Researcher: A phenylalanine on a loop of the target meets the binder's last strand. The target is an Immunity MXAN-0049 protein domain-containing protein from Stenotrophomonas, possibly just one domain of it.

Target: MIEGQRTRGSYFVLIVETCVDCVGESRSEFGRFERDDPVRPDLAGQYRAFAKLALGGGKVGSWHIFRIGGFGAALIVSGEVKSRLEWAGVTDVIFEQVG

Starting minibinder, 94 residues: SYYQLRSERDLDGGLLVRVYAPDRRHLRAFLSALRSAPAIRDLKISASASPSDDGWKLSIAVKTKDPESVARELLKIARMPGVQVLISIREASQ

Structure prediction before any mutation:
Amino acid sequence: MIEGQRTRGSYFVLIVETCVDCVGESRSEFGRFERDDPVRPDLAGQYRAFAKLALGGGKVGSWHIFRIGGFGAALIVSGEVKSRLEWAGVTDVIFEQVG
Amino acid sequence: SYYQLRSERDLDGGLLVRVYAPDRRHLRAFLSALRSAPAIRDLKISASASPSDDGWKLSIAVKTKDPESVARELLKIARMPGVQVLISIREASQ
Repeated sequence: MIEGQRTRGSYFVLIVETCVDCVGESRSEFGRFERDDPVRPDLAGQYRAFAKLALGGGKVGSWHIFRIGGFGAALIVSGEVKSRLEWAGVTDVIFEQVG
Repeated sequence: SYYQLRSERDLDGGLLVRVYAPDRRHLRAFLSALRSAPAIRDLKISASASPSDDGWKLSIAVKTKDPESVARELLKIARMPGVQVLISIREASQ
């Protein structure tokens, strides 16, 4: 199931529930939750921070809109989706190319 | 190519930082640690907080000419309990 979310608009709301385990860890700068986090022990082993996000070659498959497995706050789109959003007039967003 | 989509206004040189936490107290603690950090305390910082699906998010803009050094310090601060942190380095216009 793929749904995404635009910034403010009257035409549609995209909700994205797909998560893909696609981080290229050797090319990324990140940290993970430790197993005994005093506030969020439920997030043990998940990513807690990215200073640089790179995707692993071949790990994405053919997905166009998805969230990062283990870091659902990161919403990823393909270049095709980026182009469609730009043509639809989406503003107040940044498309940051990931490595 | 793939792109991270961020619902933020861009910054001309520096860092955009998004922090998620279960409540505002954890975000305030994060921001306080950020403002106290030696590499960051003298930098121009703007921040705003808003609700998110399962808690709160904090959007921070840090203006700096040395974003890599600041990003490394932020990763240390991101070890604070309960926060998830996404950092984006934004290049200055030429």

How do they fit together?

Modeller: That residue is the target's Phe71, touched by binder Gln84 and Leu86. The same binder strand makes backbone hydrogen bonds with target Arg48 and Phe50, while the first strand pairs with target Leu75, Val77, Ile94 and Glu96. All structures and binding effects here are computed rather than measured, and may be mistaken.

Researcher: Each round makes replacements in the template, the best binder so far. What does p.Tyr2Met + p.Ser88Met do?

Modeller: Predicted binding is far weaker, and the binder cannot be placed reliably. In the template, Tyr2 in the N-terminal loop lies against target Leu55, Val60 and Phe66 and hydrogen-bonds to the Trp63 backbone. Ser88, on the last strand, hydrogen-bonds to target Glu96. Methionine offers neither hydroxyl.

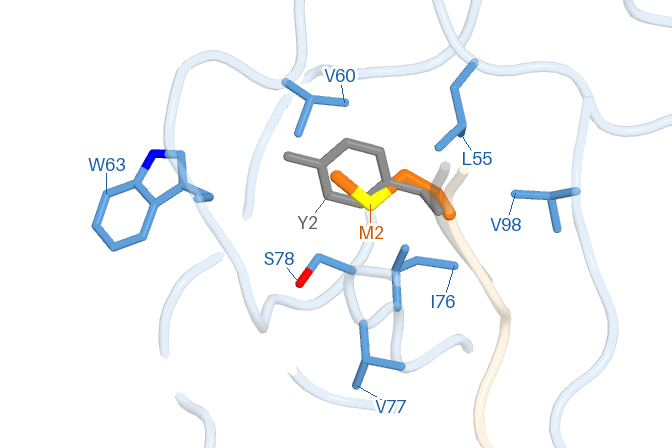
The p.Tyr2Met site with target Leu55, Val60 and Trp63, showing the old side chain in gray, the new in orange and target residues in blue. The close-ups each come from a single predicted structure, whose polar contacts are dashed; the text follows the consensus of the predictions, so the two can differ.

Researcher: And p.Tyr2Met + p.Ile87Val?

Modeller: It is predicted to impair binding severely, leaving no dependable pose. Valine shortens a last-strand side chain that rests on target Ala51. Met2 is common to both rounds and so is suspect, but never appears alone.

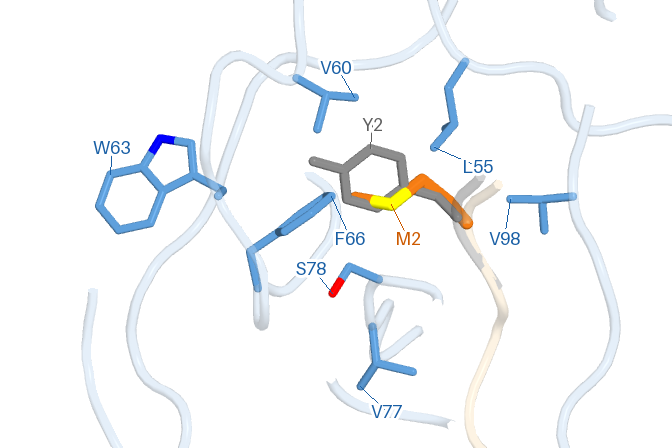
The p.Tyr2Met site with target Leu55, Val60 and Phe66.

Researcher: What about p.Tyr2Pro + p.Tyr3His?

Modeller: Predicted binding is stronger, and this becomes the template. Tyr3, on the first strand, had paired with target Val77 and touched Lys82 and Phe95. The pose shifts, and neither new residue holds a steady contact. Binder Glu8, Leu16 and Tyr20 now reach target Ile94, Glu96 and Phe71, respectively. The benefit may come from that repositioning rather than from either side chain directly.

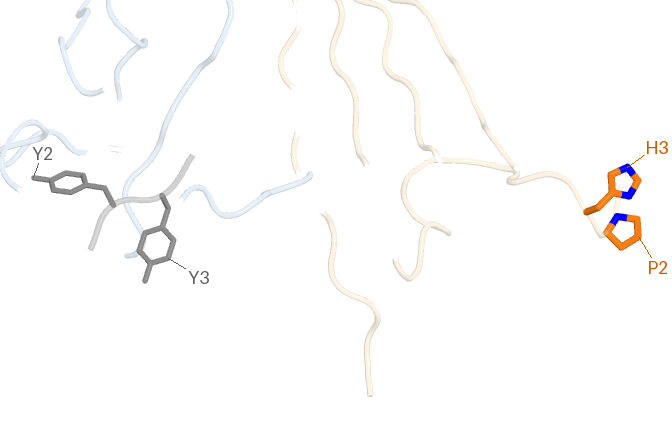
The p.Tyr2Pro + p.Tyr3His sites, old binder overlaid on the new pose, with no target residue near enough to draw.

Researcher: How does p.Tyr20Thr + p.Val85Glu fare?

Modeller: It is expected to hurt badly, and the placement becomes uncertain. Threonine removes the second-strand ring that meets target Phe71 and Ala73. Glutamate puts a charge where Val85 on the last strand touches target Ala49. Either could be responsible.

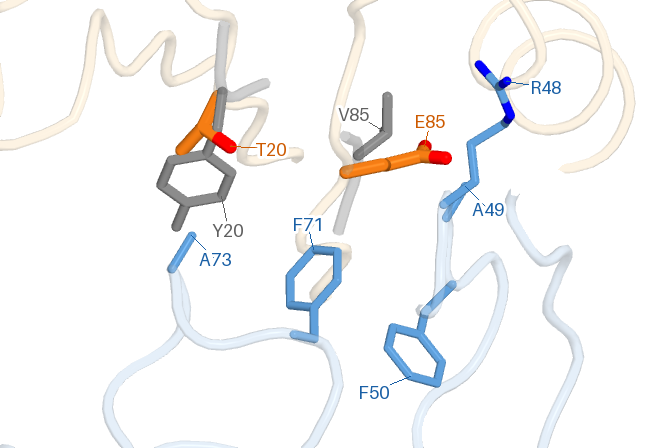
The p.Tyr20Thr + p.Val85Glu variant overlaid on the earlier pose, with target Ala49, Phe50 and Phe71.

Researcher: Next is p.Leu16Glu + p.Ser59Gln + p.Val85Ile.

Modeller: This is predicted to weaken binding greatly, with no trustworthy pose. Leu16 on the second strand touches target Glu96, which might repel a glutamate. Isoleucine adds bulk beside target Ala49, while Ser59 on the fourth strand has no lasting contact to lose.

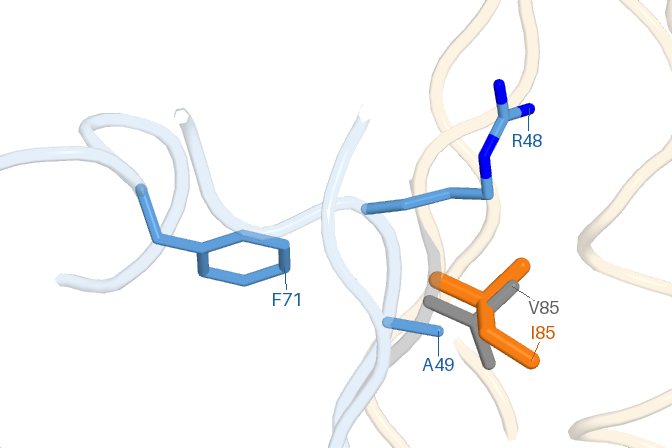
The p.Val85Ile site with target Arg48, Ala49 and Phe71.

Researcher: And p.Leu16Ala + p.Pro22Ser + p.Leu86Phe?

Modeller: Predicted binding is much weaker. Ala16 only grazes target Glu96, and Ser22, in a loop, loses proline's faint contact with target Arg40. Phe86 keeps leucine's partners, target Phe50, Leu53 and Phe71. Binder Arg18 gains a salt bridge to Glu96, which evidently does not compensate.

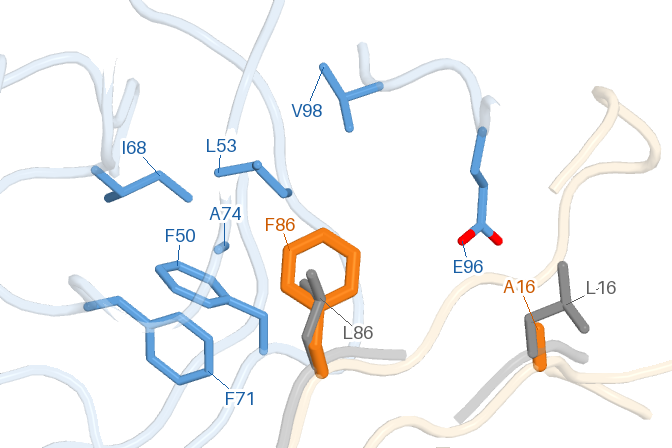
The p.Leu16Ala + p.Leu86Phe sites with target Phe50, Leu53, Phe71 and Glu96.

Researcher: What does p.Gln4Phe do alone?

Modeller: It is predicted to impair binding. Gln4 on the first strand has no steady partner in this template. The ring reaches target Glu96, but binder Glu8 lets go of target Ile94, so one contact seems to be traded for another.

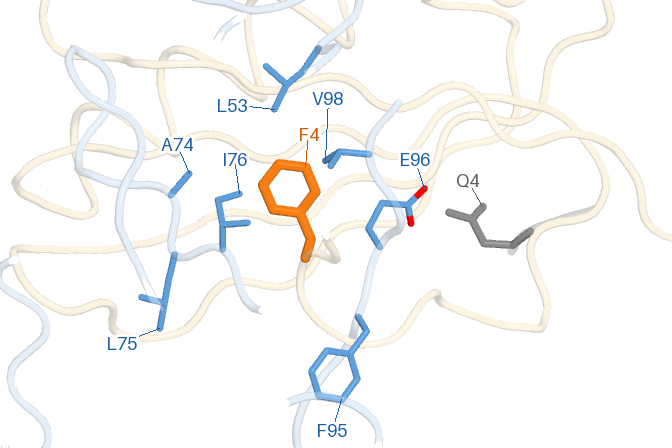
The p.Gln4Phe site, old binder overlaid on the new pose, with target Ile76, Phe95 and Glu96.

Researcher: And p.Ala71Trp?

Modeller: Predicted binding is far weaker, and no convincing complex forms. Ala71 on the binder's second helix just brushes target Ala51, where there is probably too little room for an indole ring.

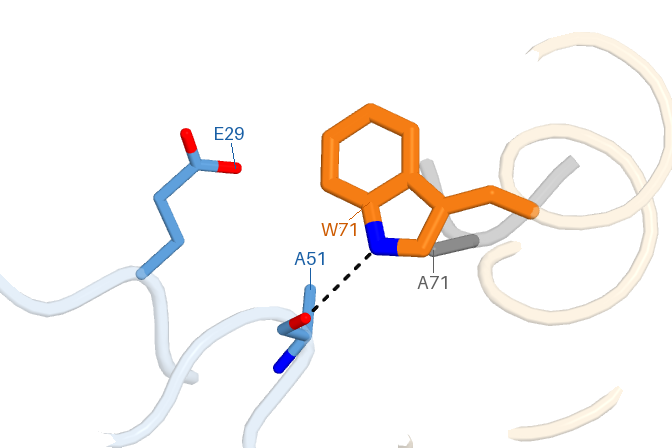
The p.Ala71Trp site with target Glu29 and Ala51.

Researcher: How about p.Arg18Trp?

Modeller: That is predicted to strengthen binding, so it joins the template. Arg18 on the second strand only skims target Ile94 and Glu96, whereas tryptophan settles against Glu96. Binder Ser88 also hydrogen-bonds to Glu96, and binder Arg79 gains a backbone hydrogen bond to target Arg48. A broad, rigid ring may cover this surface better than a flexible charged chain.

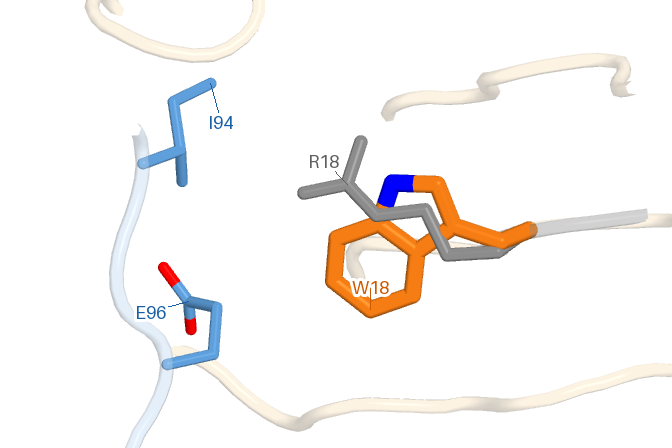
The p.Arg18Trp site with target Ile94 and Glu96.

Researcher: What follows from p.Arg9Lys + p.Pro22Ile?

Modeller: The pair is expected to hurt. Arg9, in a loop, hydrogen-bonds to the backbone of target Thr91, and lysine keeps the charge but loses that bond. Ile22, like proline, hardly reaches target Val39. Binder His26 and Pro81 also lose contacts with target Val39 and Pro38, respectively.

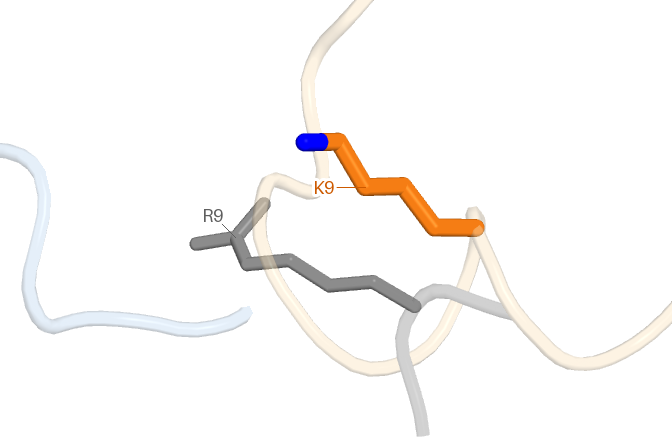
The p.Arg9Lys site, old binder overlaid on the new pose, with no target residue near enough to draw.

Researcher: And p.Asp53Pro + p.Arg79Lys + p.Gln84Ser?

Modeller: Predicted binding is weaker, and each site gives something up. Pro53, in a loop, cannot keep aspartate's salt bridge to target Arg67. Lys79, on the second helix, loses the backbone hydrogen bond to target Arg48. Ser84 still touches target Phe71, but seems too short to reach Phe33, Leu43 and the Tyr47 backbone as glutamine does.

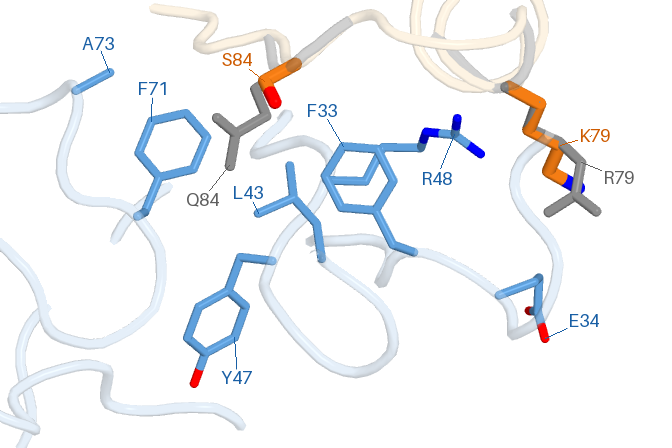
The p.Arg79Lys + p.Gln84Ser sites with target Phe33, Tyr47, Arg48 and Phe71.

Researcher: What about p.Gln4Phe + p.Arg9Val + p.Leu75Val?

Modeller: Together they are predicted to improve binding, and all are carried forward. The pose shifts, and the previously idle position 4 now pairs with target Val77 and contacts Gly79, Lys82, Phe95, Glu96 and Gln97. Those were Tyr3's original partners, so the first strand appears to have slid by one residue. Binder Pro2 and His3 engage the target too.

Val9 gives up the bond to target Thr91, and Val75 on the second helix loses leucine's contact with target Ala49. Since Phe4 alone was predicted to impair binding, its value seems to depend on these replacements, on Trp18, or on both.

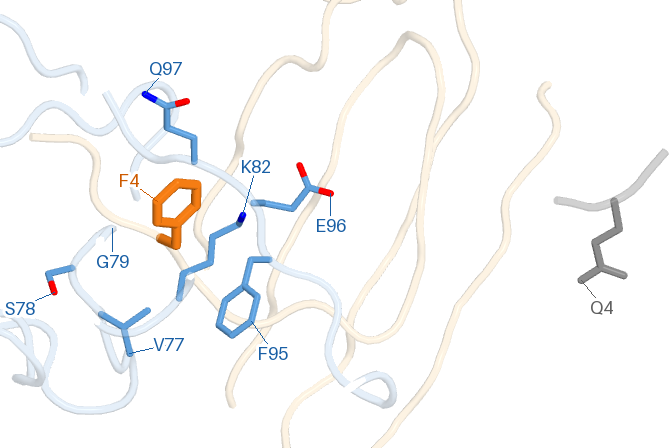
The p.Gln4Phe site, old binder overlaid on the new pose, with target Val77, Lys82, Phe95 and Gln97.

Researcher: Then p.Val9Tyr + p.Gln84Met + p.Leu86Glu?

Modeller: Predicted binding is drastically weaker, with no settled pose. Glu86 brings charge to where leucine meets target Phe50 and Phe71, and Met84 lacks the amide for bonding to target Tyr47. Both are plausible costs, though neither is separable from Tyr9, which enlarges a residue skimming target Ile94.

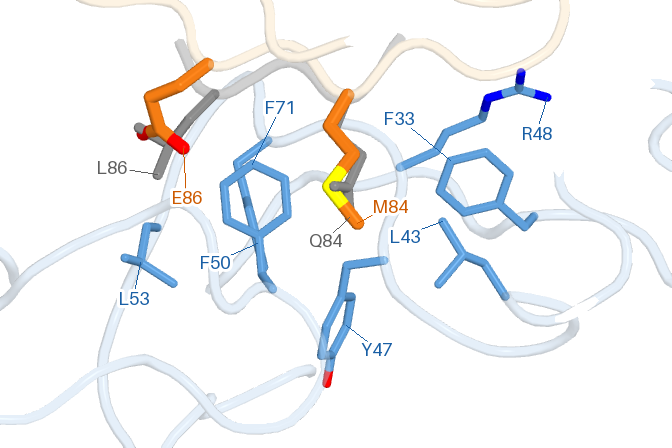
The p.Gln84Met + p.Leu86Glu sites with target Tyr47, Phe50 and Phe71.

Researcher: What does p.Phe4Ile do?

Modeller: It is predicted to weaken binding sharply. Isoleucine leaves the ring's site by target Lys82 and Phe95, and touches Leu53, Ile76 and Val98 instead. Binder Ser1 takes over Pro2's bond to target Gly79, suggesting that the strand slips back. Being hydrophobic is apparently not enough here.

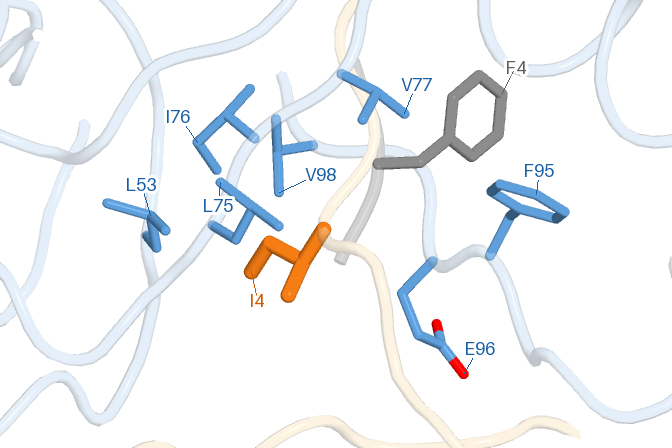
The p.Phe4Ile site with target Leu53, Ile76 and Val98.

Researcher: And p.Pro22Leu?

Modeller: It is expected to hurt greatly, and the binder finds no reliable position. Pro22 scarcely touches target Val39, so contacts do not explain this. Proline's rigidity may shape the loop, which would also fit the rounds with serine and isoleucine.

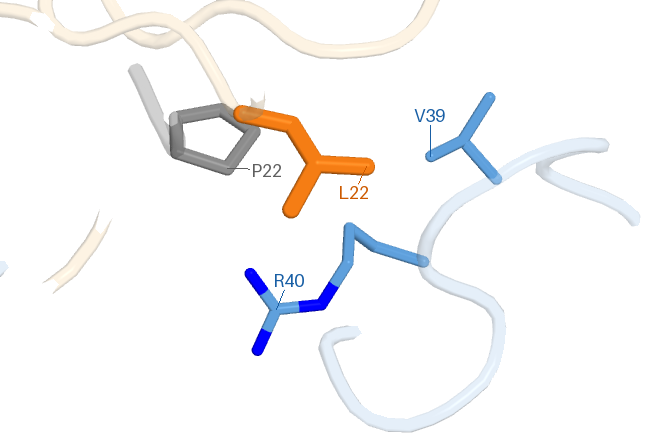
The p.Pro22Leu site with target Val39 and Arg40.

Researcher: How does p.Arg6Phe + p.Trp18Tyr + p.Gln84Trp fare?

Modeller: Predicted binding is much weaker, and the pose is unresolved. Arg6 on the first strand rests against target Val93, and Trp18 against target Glu96, so both contacts are put at risk. Tryptophan may also crowd Gln84's niche between target Phe33, Leu43 and Phe71.

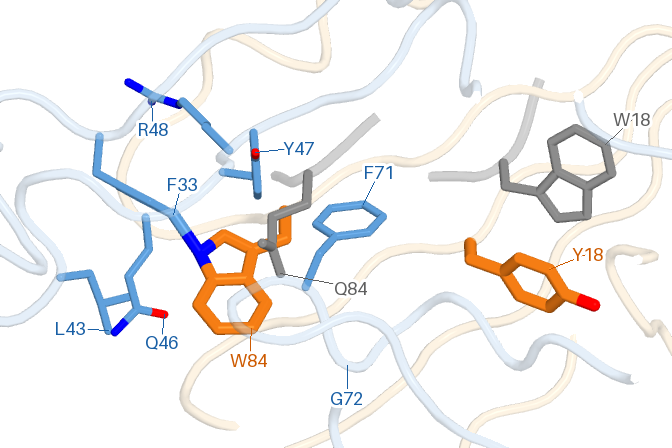
The p.Trp18Tyr + p.Gln84Trp sites with target Phe33, Leu43 and Phe71.

Researcher: And p.Phe4Ala?

Modeller: This is predicted to impair binding, though less than isoleucine. The pose shifts, Ala4 keeps none of the ring's contacts, and binder Pro2 and His3 lose their hold on target Gly79 and Leu55. The ring probably anchors this whole end of the strand.

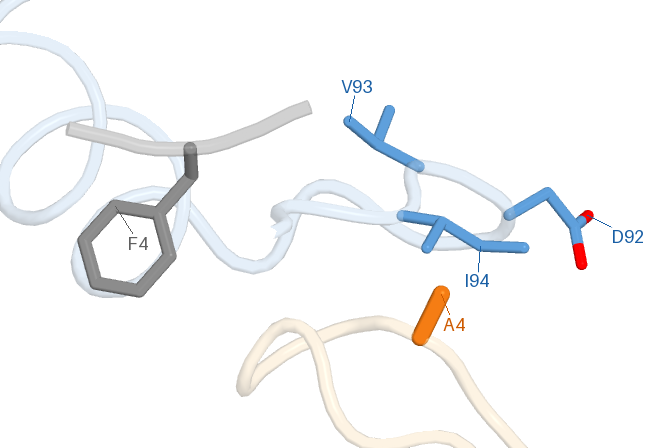
The p.Phe4Ala site, old binder overlaid on the new pose, with target Asp92, Val93 and Ile94.

Researcher: What about p.Glu8Tyr?

Modeller: Predicted binding is far weaker. At this loop position, tyrosine makes fuller contact with target Ile94 than glutamate does, but binder Pro2 and His3 again lose those partners. A local gain seems to come at the expense of the N-terminus.

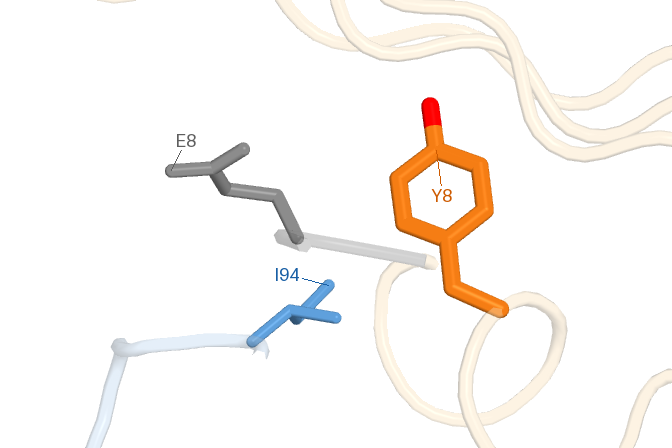
The p.Glu8Tyr site, old binder overlaid on the new pose, with target Ile94.

Researcher: Which design comes out best overall?

Modeller: It carries p.Tyr2Pro + p.Tyr3His + p.Gln4Phe + p.Arg9Val + p.Arg18Trp + p.Leu75Val. Its predicted binding is far stronger than at the start, and its interface is modelled with confidence.

Final sequence: SPHFLRSEVDLDGGLLVWVYAPDRRHLRAFLSALRSAPAIRDLKISASASPSDDGWKLSIAVKTKDPESVARELVKIARMPGVQVLISIREASQ

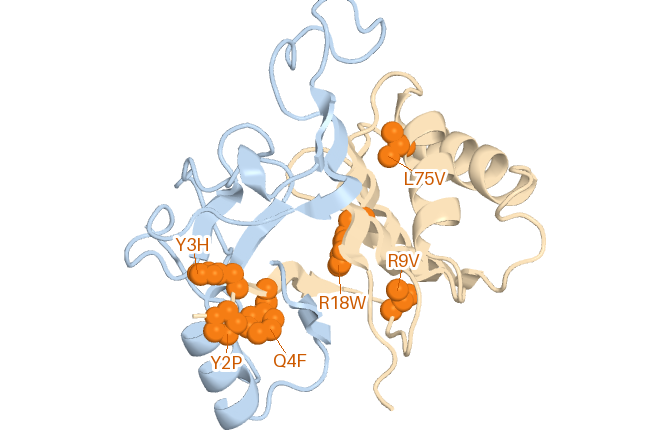
The final complex, with the target pale blue, the binder pale orange and side chains that differ from the start as orange spheres.

Researcher: So what does this target want from a binder?

Modeller: The predictions favor backbone pairing on both sides of the site. Binder residues 2 to 7 bond to target Gly79, Val98, Val77, Glu96 and Ile94, while Val85 and Ile87 bond to target Arg48 and Phe50. They favor an aromatic ring at binder position 4 against target Lys82 and Phe95, provided the strand sits in the matching register, with His3 beside target Leu55 and Phe66. Tryptophan at binder position 18 suits target Glu96.

Around target Phe71, they favor keeping the binder's aromatic Tyr20, hydrogen-bonding Gln84 and hydrophobic Leu86, and elsewhere Asp53 opposite target Arg67, though these were only changed in combinations. They favor keeping binder Pro22, and avoiding bulk at binder position 71, probably negative charge at 16, 85 and 86, and any extra contact that dislodges the N-terminal strand.